Scientist: The target is a bacterial winged helix-turn-helix transcriptional regulator: MKVKDNCWCNKQASEEILELESFLKIIADKNRLRIVCFLDKKGETCVCDIFKNLELSQNLTSHHLKKLRDAFLLDERKEGVFVFYSINRREFKKQEDLLRKIILNKK

The starting antibody Fv, numbered sequentially along each chain, is: VH: QVQLQESGAEVMKPGASVKISCKATGYTFTSDYMEWVKQRPGHGLEWIGEISPDNGKTYYNEKFKGKATFTADTSSNTAYMQLSSLTSEDSAVYYCARAYSLIDYWGQGTTLTVSS VL: DIELTQSPATLSVTPGDSVSLSCRASQSVDYKLHWYQQKSHESPRLLIKYAYLQSSGIPSRFSGSGSGTDFTLSINSVETEDFGMYFCQQGFAAPRTFGGGTKLEIK

Co-folded model of the target and the binder:
Amino acid sequence: MKVKDNCWCNKQASEEILELESFLKIIADKNRLRIVCFLDKKGETCVCDIFKNLELSQNLTSHHLKKLRDAFLLDERKEGVFVFYSINRREFKKQEDLLRKIILNKK
Amino acid sequence: QVQLQESGAEVMKPGASVKISCKATGYTFTSDYMEWVKQRPGHGLEWIGEISPDNGKTYYNEKFKGKATFTADTSSNTAYMQLSSLTSEDSAVYYCARAYSLIDYWGQGTTLTVSS
Amino acid sequence: DIELTQSPATLSVTPGDSVSLSCRASQSVDYKLHWYQQKSHESPRLLIKYAYLQSSGIPSRFSGSGSGTDFTLSINSVETEDFGMYFCQQGFAAPRTFGGGTKLEIK
């Protein structure tokens, strides 16, 4: 390894650090983590089942879903009056790869 | 090198539909989002939305829902945007653009003129 | 939607001058603010990504600064090829939005 390629804080890693930081800020909320975890395990789920299973108010659930959706972390599907959400697995894979590259020095 | 080649200029009548193509070369088409942007004088640049070519998932700016429809053909490395029910407000230059985390390459633009 | 306000709308300068272009966001976009240059009859070109990182091949006279809501693009010693439009764009939240642009023109 070259001496110039020391750590992820150097200039070449700055873009990746900034991208990961933004993602981590969005995820760093107890209820948003619970929603993400639920959708990862359950799959595509309607809003009503999300707030019922997590025992959150509808307004609080919608607030967090909007934050996640606006950050491109969820896919949305409307079917009549129902709105369904699922994980944007492409975006989460990208963030997982960034985390592994920056902290775990993998891949 | 990355290149996005859009289809040629179009002149259309109100009420018609048009389909603009964007052929990608020089990178793995399915590795990045394809974004669509509208430009006209007095309105600047407007993000229409994006498509993920690997799974066909889309995200539309609410302003363009019902107006724009995105598709992608991975066998020809070509993205498409269809604009329906054209009006004079749809006259603009339309760009396709590649994005992994941000737009880094733009097509040459497609000029659409809608006139009676 | 996050509104980006660019100022001034037009900036008239002589080659060799140094200038600063402003972009203000209606709410925080962290560092996810990018700058594009568009010369007459051309597609936009990425100049600065993540507020301050130069894109590959961009001359060192272009630099960016800021975070959150207030951002600046600086051009040291403007050259004749620098005249054109400059747009900021936020990638923090959907819908992604652009500023109205600053026209850099010869005095």

Colleague: All the structures and binding outcomes here are computed predictions, and none has been measured.

Scientist: Is VH p.Ser31Gly deleterious to binding of the target?

Colleague: No, it is predicted to be about neutral. This CDR-H1 residue hydrogen-bonds to target Arg90 through its backbone, which glycine does too, so the serine side chain seems dispensable. The starting design stays in place.

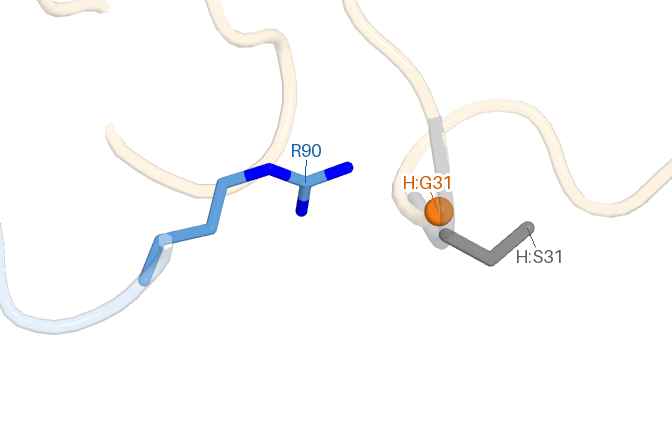
VH p.Ser31Gly beside target Arg90, with the old side chain in gray, the new in orange and the target's residues in blue. The close-ups each come from a single predicted structure, whose polar contacts are dashed; the text follows the consensus of the predictions, so the two can differ.

Scientist: Could VH p.Asp54Glu cost the binder some of its grip?

Colleague: No, the modelled grip stays much as before. Both acids form a salt bridge from CDR-H2 to target Arg90, and glutamate's extra reach apparently adds little. Asp54 stays.

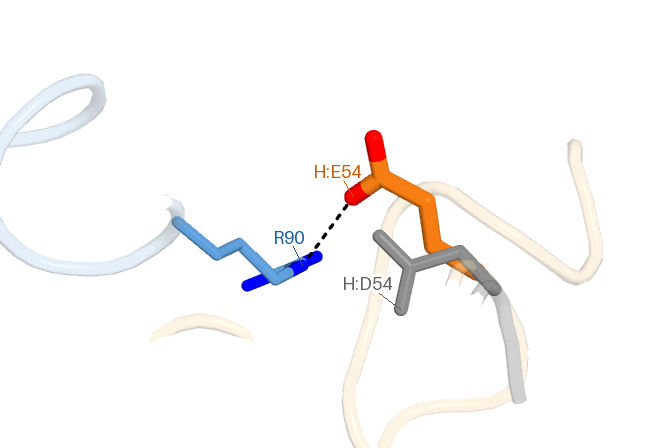
VH p.Asp54Glu with target Arg90.

Scientist: Up, down or flat: how does VL p.Ala93Ser affect binding?

Colleague: Up, in the prediction. Alanine and serine at this CDR-L3 position both only graze target Asp70 and Phe72, so the contacts don't explain the gain. The variant becomes the best design so far.

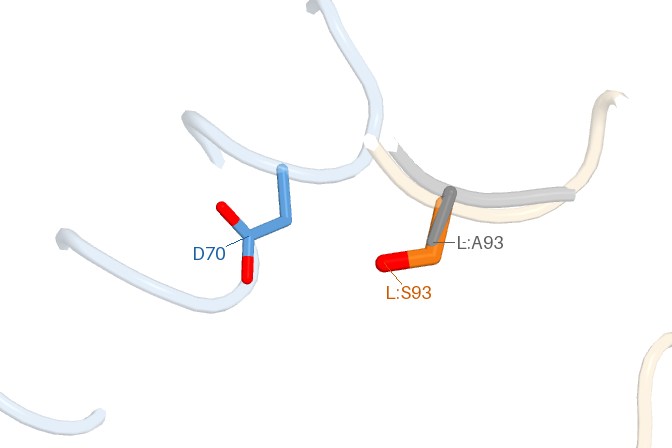
VL p.Ala93Ser near target Asp70.

Scientist: Does VL p.Ala94Met weaken or strengthen binding?

Colleague: It weakens predicted binding. Ala94, in CDR-L3, rests against target Asp70 and Phe72 and shares a backbone-to-backbone hydrogen bond with Asp70. Methionine keeps all that without finding a new partner, though VL Leu53 picks up target Ser14. Those contacts offer no clear reason for the loss, and the replacement is set aside.

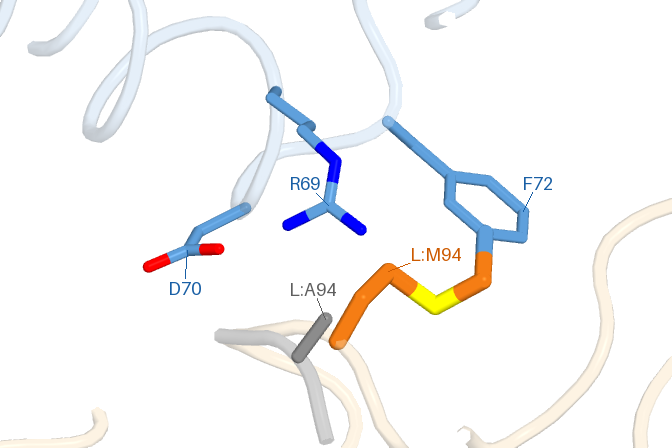
VL p.Ala94Met among target Arg69, Asp70 and Phe72.

Scientist: Is VL p.Tyr50Glu deleterious?

Colleague: Yes, it is predicted to be severely so. Tyr50, in CDR-L2, lies against Glu15 and Leu18 on a target helix and hydrogen-bonds to its Glu19. The glutamate variant cannot be placed reliably on the target. Losing the ring while bringing a negative charge toward two acids is a likely cause. It is not kept.

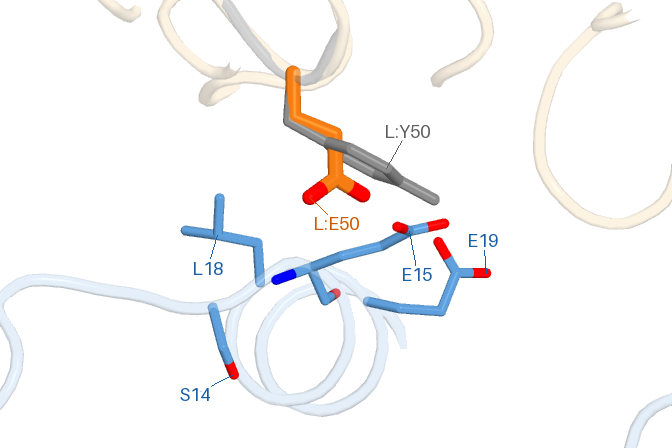
VL p.Tyr50Glu laid onto the earlier design's pose, with target Ser14, Glu15, Leu18 and Glu19.

Scientist: Could VH p.Asp32Asn loosen the binder's hold?

Colleague: No, the computed hold is about the same. This CDR-H1 residue only brushes target Arg90 as either acid or amide, which suggests its charge matters little. The best design so far is unchanged.

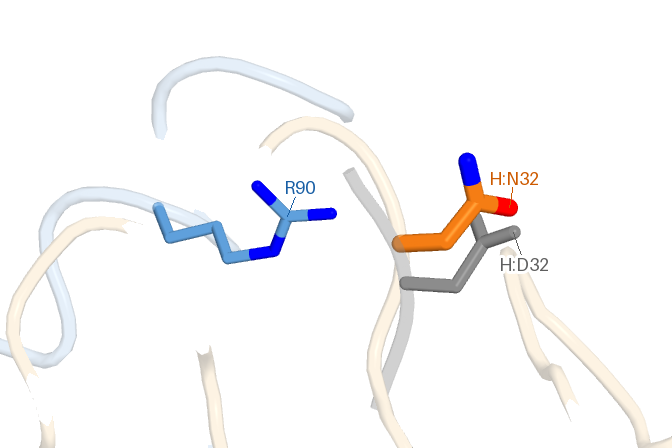
VH p.Asp32Asn near target Arg90.

Scientist: Is binding up, down or flat with VL p.Tyr52Gln?

Colleague: Essentially flat, as modelled. The CDR-L2 tyrosine touches target Ala13 and Leu18. Glutamine keeps only Ala13, while VL Leu53 gains contact with target Ser14. This ring appears expendable, but removing it brings no benefit, so Tyr52 remains.

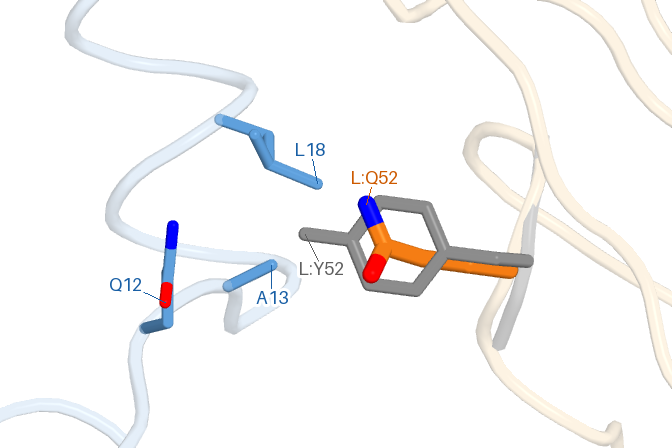
VL p.Tyr52Gln with target Gln12, Ala13 and Leu18.

Scientist: Does VH p.Asp32Asn + p.Tyr59Lys weaken or strengthen binding?

Colleague: The pair strengthens predicted binding, and both are carried forward. VH residue 32 still only skims target Arg90. In CDR-H2, Tyr59 leans on target Arg69 and Phe72, whereas lysine gives up Arg69, keeps Phe72 and hydrogen-bonds to the backbone of Leu74 in a target strand. Lysine plausibly suits this spot because its hydrocarbon stem can lie against a ring while its amine reaches a backbone carbonyl. Since p.Asp32Asn alone is neutral, lysine is the likelier source of the gain.

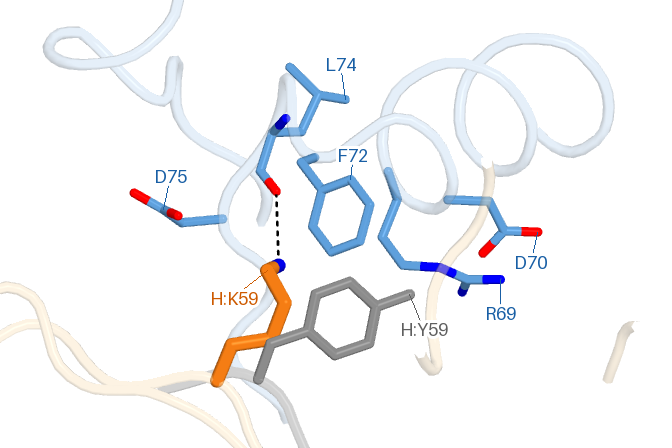
VH p.Tyr59Lys with target Arg69, Asp70, Phe72, Leu74 and Asp75.

Scientist: Is VL p.Tyr50Phe deleterious to binding?

Colleague: No, it is computed to be advantageous, and it is kept. The ring still covers target Glu15, Leu18 and Glu19, but the hydrogen bond to Glu19 goes with the hydroxyl. Elsewhere, VH Tyr33 gains a hydrogen bond to the backbone of target Glu91, VH Ser31 and Ser52 lose theirs to target Arg90, and VH Lys57 loses its salt bridge to target Asp75. The ring seems to be what counts here, though this mixed exchange doesn't fully explain the improvement.

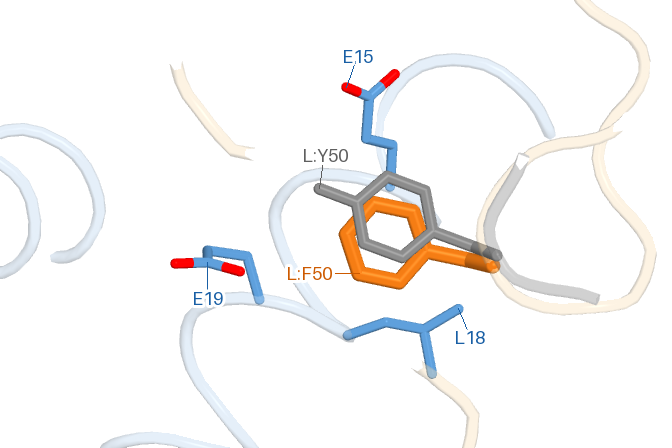
VL p.Tyr50Phe against target Glu15, Leu18 and Glu19.

Scientist: Could VL p.Lys32Arg cost the binder some grip?

Colleague: Yes, the predicted grip loosens sharply. Both CDR-L1 residues form a salt bridge with target Glu19, and arginine hydrogen-bonds to target Ser22 where lysine rests against it. VL Tyr52 gains target Ala13, but VL Phe50 loses target Glu19 and VL Ala94 no longer presses on target Asp70. The broader arginine head may disturb the surrounding fit despite having the same charge. Lys32 stays.

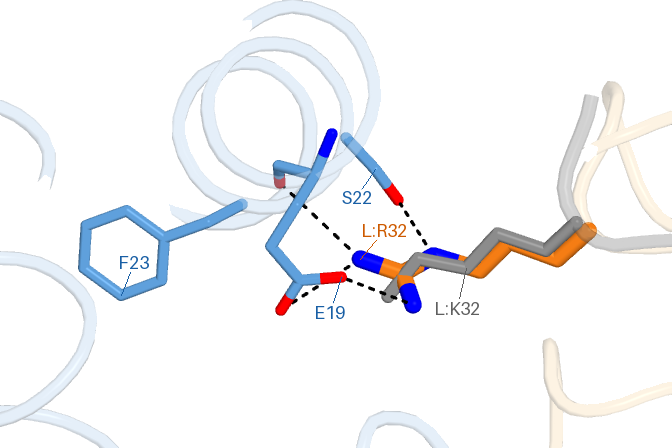
VL p.Lys32Arg with target Glu19, Ser22 and Phe23.

Scientist: Up, down or flat for VH p.Leu102Lys?

Colleague: Down, by the prediction. The CDR-H3 leucine hardly reaches target Glu15, while lysine forms a salt bridge with it. VH Ser31 regains its bond to target Arg90, but VH Tyr33 loses the backbone of target Glu91, and VL Leu53 loses target Ser14. Perhaps the new bridge fails to repay the cost of drawing a charge out of water. Leu102 is retained.

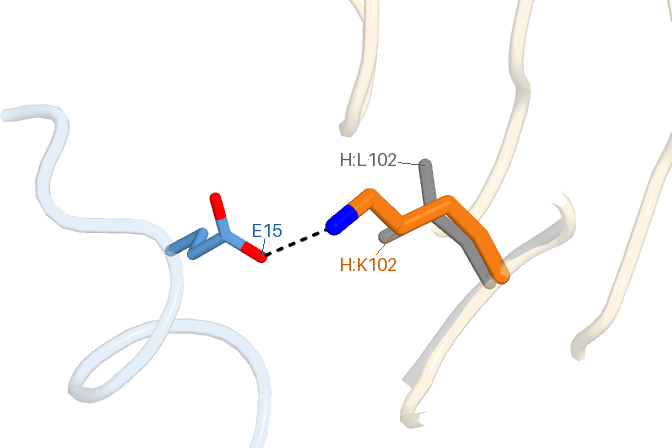
VH p.Leu102Lys beside target Glu15.

Scientist: On the best design so far, does VL p.Ala94Met weaken or strengthen binding?

Colleague: In this round it strengthens modelled binding, and it is adopted. Methionine keeps alanine's contacts with target Asp70 and Phe72, including the backbone bond, and now also reaches target Arg69. VH Ser31 recovers its bond to target Arg90, and VH Lys57 settles against target Asp75.

Scientist: Why would the same replacement behave differently?

Colleague: The design now carries VH Asn32, VH Lys59 and VL Phe50. The former VH Tyr59 lies against target Arg69, so one reasonable inference is that removing it frees that surface for methionine. A replacement's value can depend on its neighbours, even across chains.

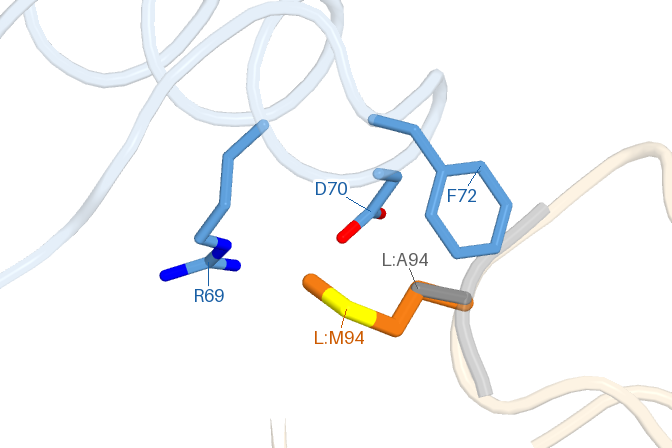
VL p.Ala94Met with target Arg69, Asp70 and Phe72.

Scientist: Is VL p.Phe50Arg deleterious?

Colleague: Yes, the predicted loss is large. Arginine still lies along target Glu15 and Leu18, and forms salt bridges with Glu15 and Glu19. VH Thr30 and Ser52 even gain hydrogen bonds to target Arg90. However, the close packing of both VL Phe50 and VH Ser101 against target Glu19 disappears. With glutamate and arginine both faring badly, this site appears to prefer an uncharged aromatic ring, however acidic its surroundings. Phe50 stays.

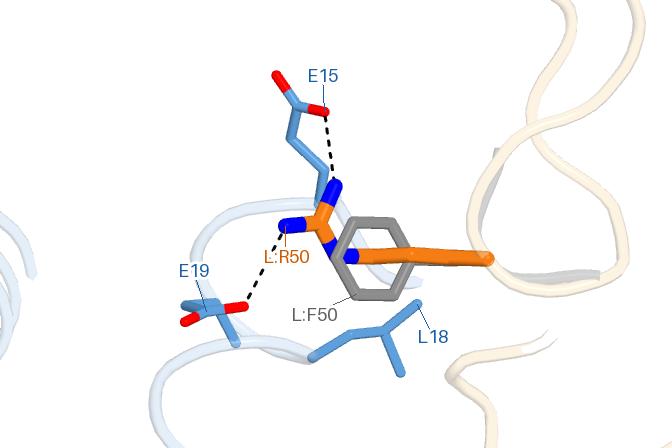
VL p.Phe50Arg beside target Glu15, Leu18 and Glu19.

Scientist: Could VH p.Lys59Tyr cost the binder some of its hold?

Colleague: Yes, the computed hold is far looser, so lysine stays. By now Lys59 has a salt bridge with target Asp75, besides touching Phe72 and bonding to the Leu74 backbone. Tyrosine instead lies on target Asp75 and hydrogen-bonds to it and to Asn88, and VL Met94 loses target Arg69. New polar contacts from VH Ser52 and Lys57 don't compensate, nor does parting VH Lys65 from the like-charged target Lys78. This isolates lysine's value and supports the idea that it works with VL Met94.

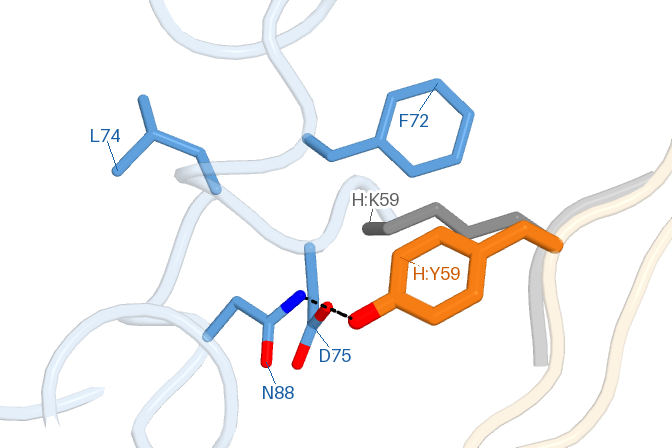
VH p.Lys59Tyr with target Phe72, Leu74, Asp75 and Asn88.

Scientist: Does VL p.Met94Gly send binding up or down, or leave it flat?

Colleague: Far down, in the prediction. Glycine preserves the backbone bond to target Asp70 but has no side chain to cover Arg69, Asp70 and Phe72. The losses spread: VH Trp47, Lys57 and Ser101 come away from target Phe72, Asp75 and Glu19, respectively. An empty space and a more flexible loop could both contribute. Met94 remains.

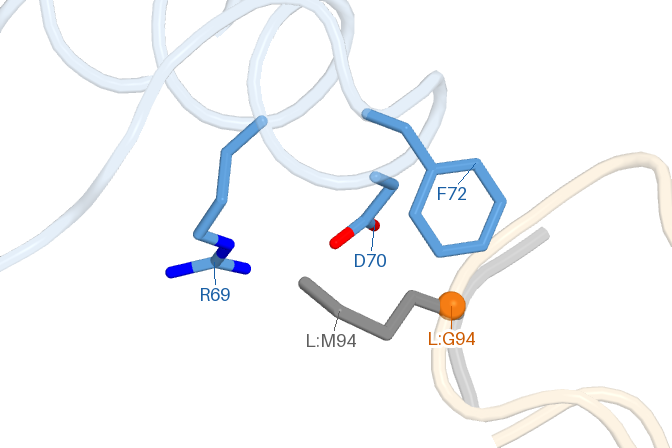
VL p.Met94Gly near target Arg69, Asp70 and Phe72.

Scientist: Does VL p.Arg96Met weaken or strengthen binding?

Colleague: Neither; predicted binding is roughly steady. Both side chains reach from CDR-L3 to target Phe72, suggesting that this contact needs a long stem more than a charge. VH Ser31 loses its bond to target Arg90 with little apparent effect. Arg96 is retained.

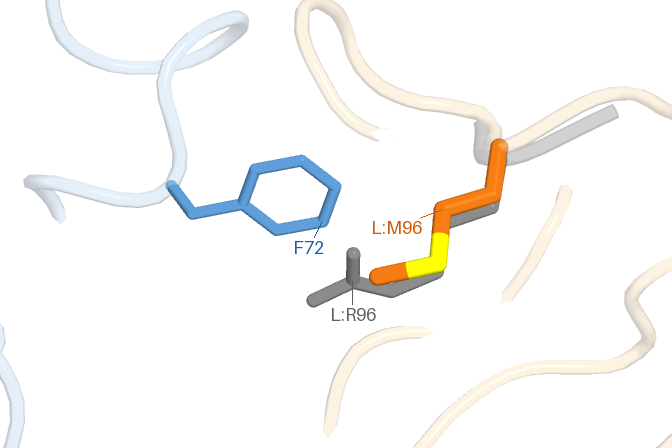
VL p.Arg96Met against target Phe72.

Scientist: Is VH p.Lys59Ser + VL p.Ser93Arg deleterious?

Colleague: Yes, strongly so as modelled, and neither is kept. Serine makes no lasting contact where lysine engages target Phe72, Leu74 and Asp75. VL residue 93 goes from a glancing touch to a snug salt bridge with target Asp70, but also nears the positive target Lys66. VH Lys57 and Ser101 gain polar contacts, yet VH Trp47, VH Ser101 and VL Met94 lose their packing against target Phe72, Glu19 and Arg69, respectively. Losing lysine probably hurts, but this round cannot separate the two replacements.

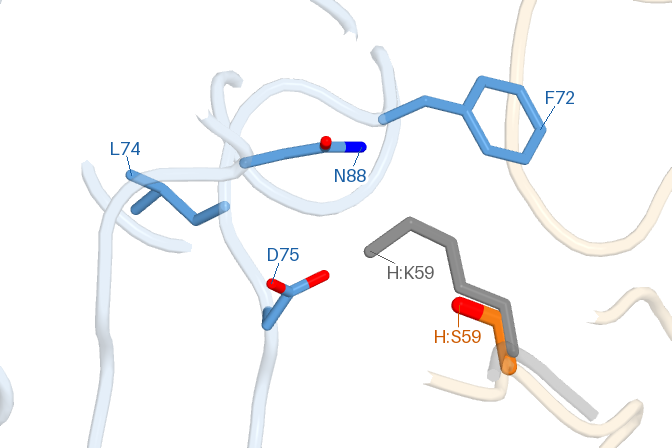
VH p.Lys59Ser with target Phe72, Leu74, Asp75 and Asn88.

Scientist: Could VL p.Phe92Ile + p.Met94Lys cost the binder some grip?

Colleague: Yes, the expected grip is far weaker, and the pair is dropped. Beforehand, Phe92 only skims target Asp70, Ala71 and Phe72, while Met94 nestles against target Arg69, Asp70 and Phe72. The variant has no trustworthy bound arrangement to inspect. A lysine near target Arg69 might be repelled, but neither replacement can be blamed alone.

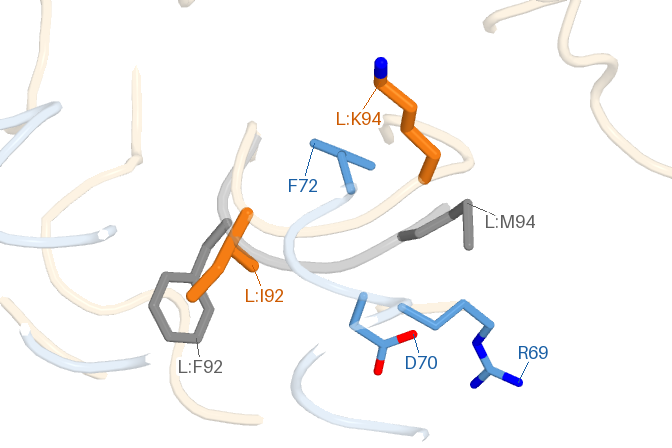
VL p.Phe92Ile + p.Met94Lys with target Arg69, Asp70 and Phe72.

Scientist: Which design comes out best overall?

Colleague: The one carrying VH p.Asp32Asn + p.Tyr59Lys and VL p.Tyr50Phe + p.Ala93Ser + p.Ala94Met. It is predicted to bind far better than the starting design, with a confidently modelled interface. Its sequence is: VH: QVQLQESGAEVMKPGASVKISCKATGYTFTSNYMEWVKQRPGHGLEWIGEISPDNGKTKYNEKFKGKATFTADTSSNTAYMQLSSLTSEDSAVYYCARAYSLIDYWGQGTTLTVSS VL: DIELTQSPATLSVTPGDSVSLSCRASQSVDYKLHWYQQKSHESPRLLIKFAYLQSSGIPSRFSGSGSGTDFTLSINSVETEDFGMYFCQQGFSMPRTFGGGTKLEIK

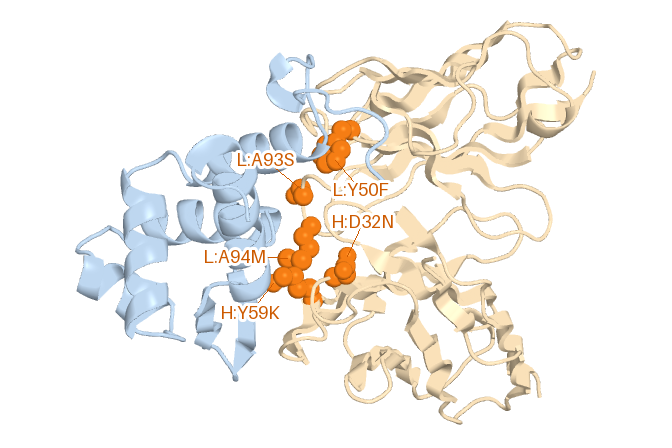
The whole final complex, with the target in pale blue, the binder in pale orange and side chains that differ from the start as orange spheres.

Scientist: So what does this target want from a binder?

Colleague: The predictions favor a close fit at two patches. Against target Glu15, Leu18, Glu19 and Ser22, they favor an aromatic ring at VL 50, preferably phenylalanine, and lysine at VL 32. Around target Arg69, Asp70 and Phe72, they favor lysine at VH 59, reaching to target Leu74 and Asp75, and with it in place, a long nonpolar methionine at VL 94. VH Trp47 and a long side chain at VL 96 complete the cover of target Phe72, and serine is preferred to alanine at VL 93 for unclear reasons. VH 31, 32 and 54 and VL 52 tolerate the replacements tried.

They disfavor either charge at VL 50, arginine at VL 32, lysine at VH 102, glycine at VL 94 and a return to tyrosine at VH 59. Above all, they discourage trading packing for a salt bridge, since several variants gain one and are still predicted to bind more weakly.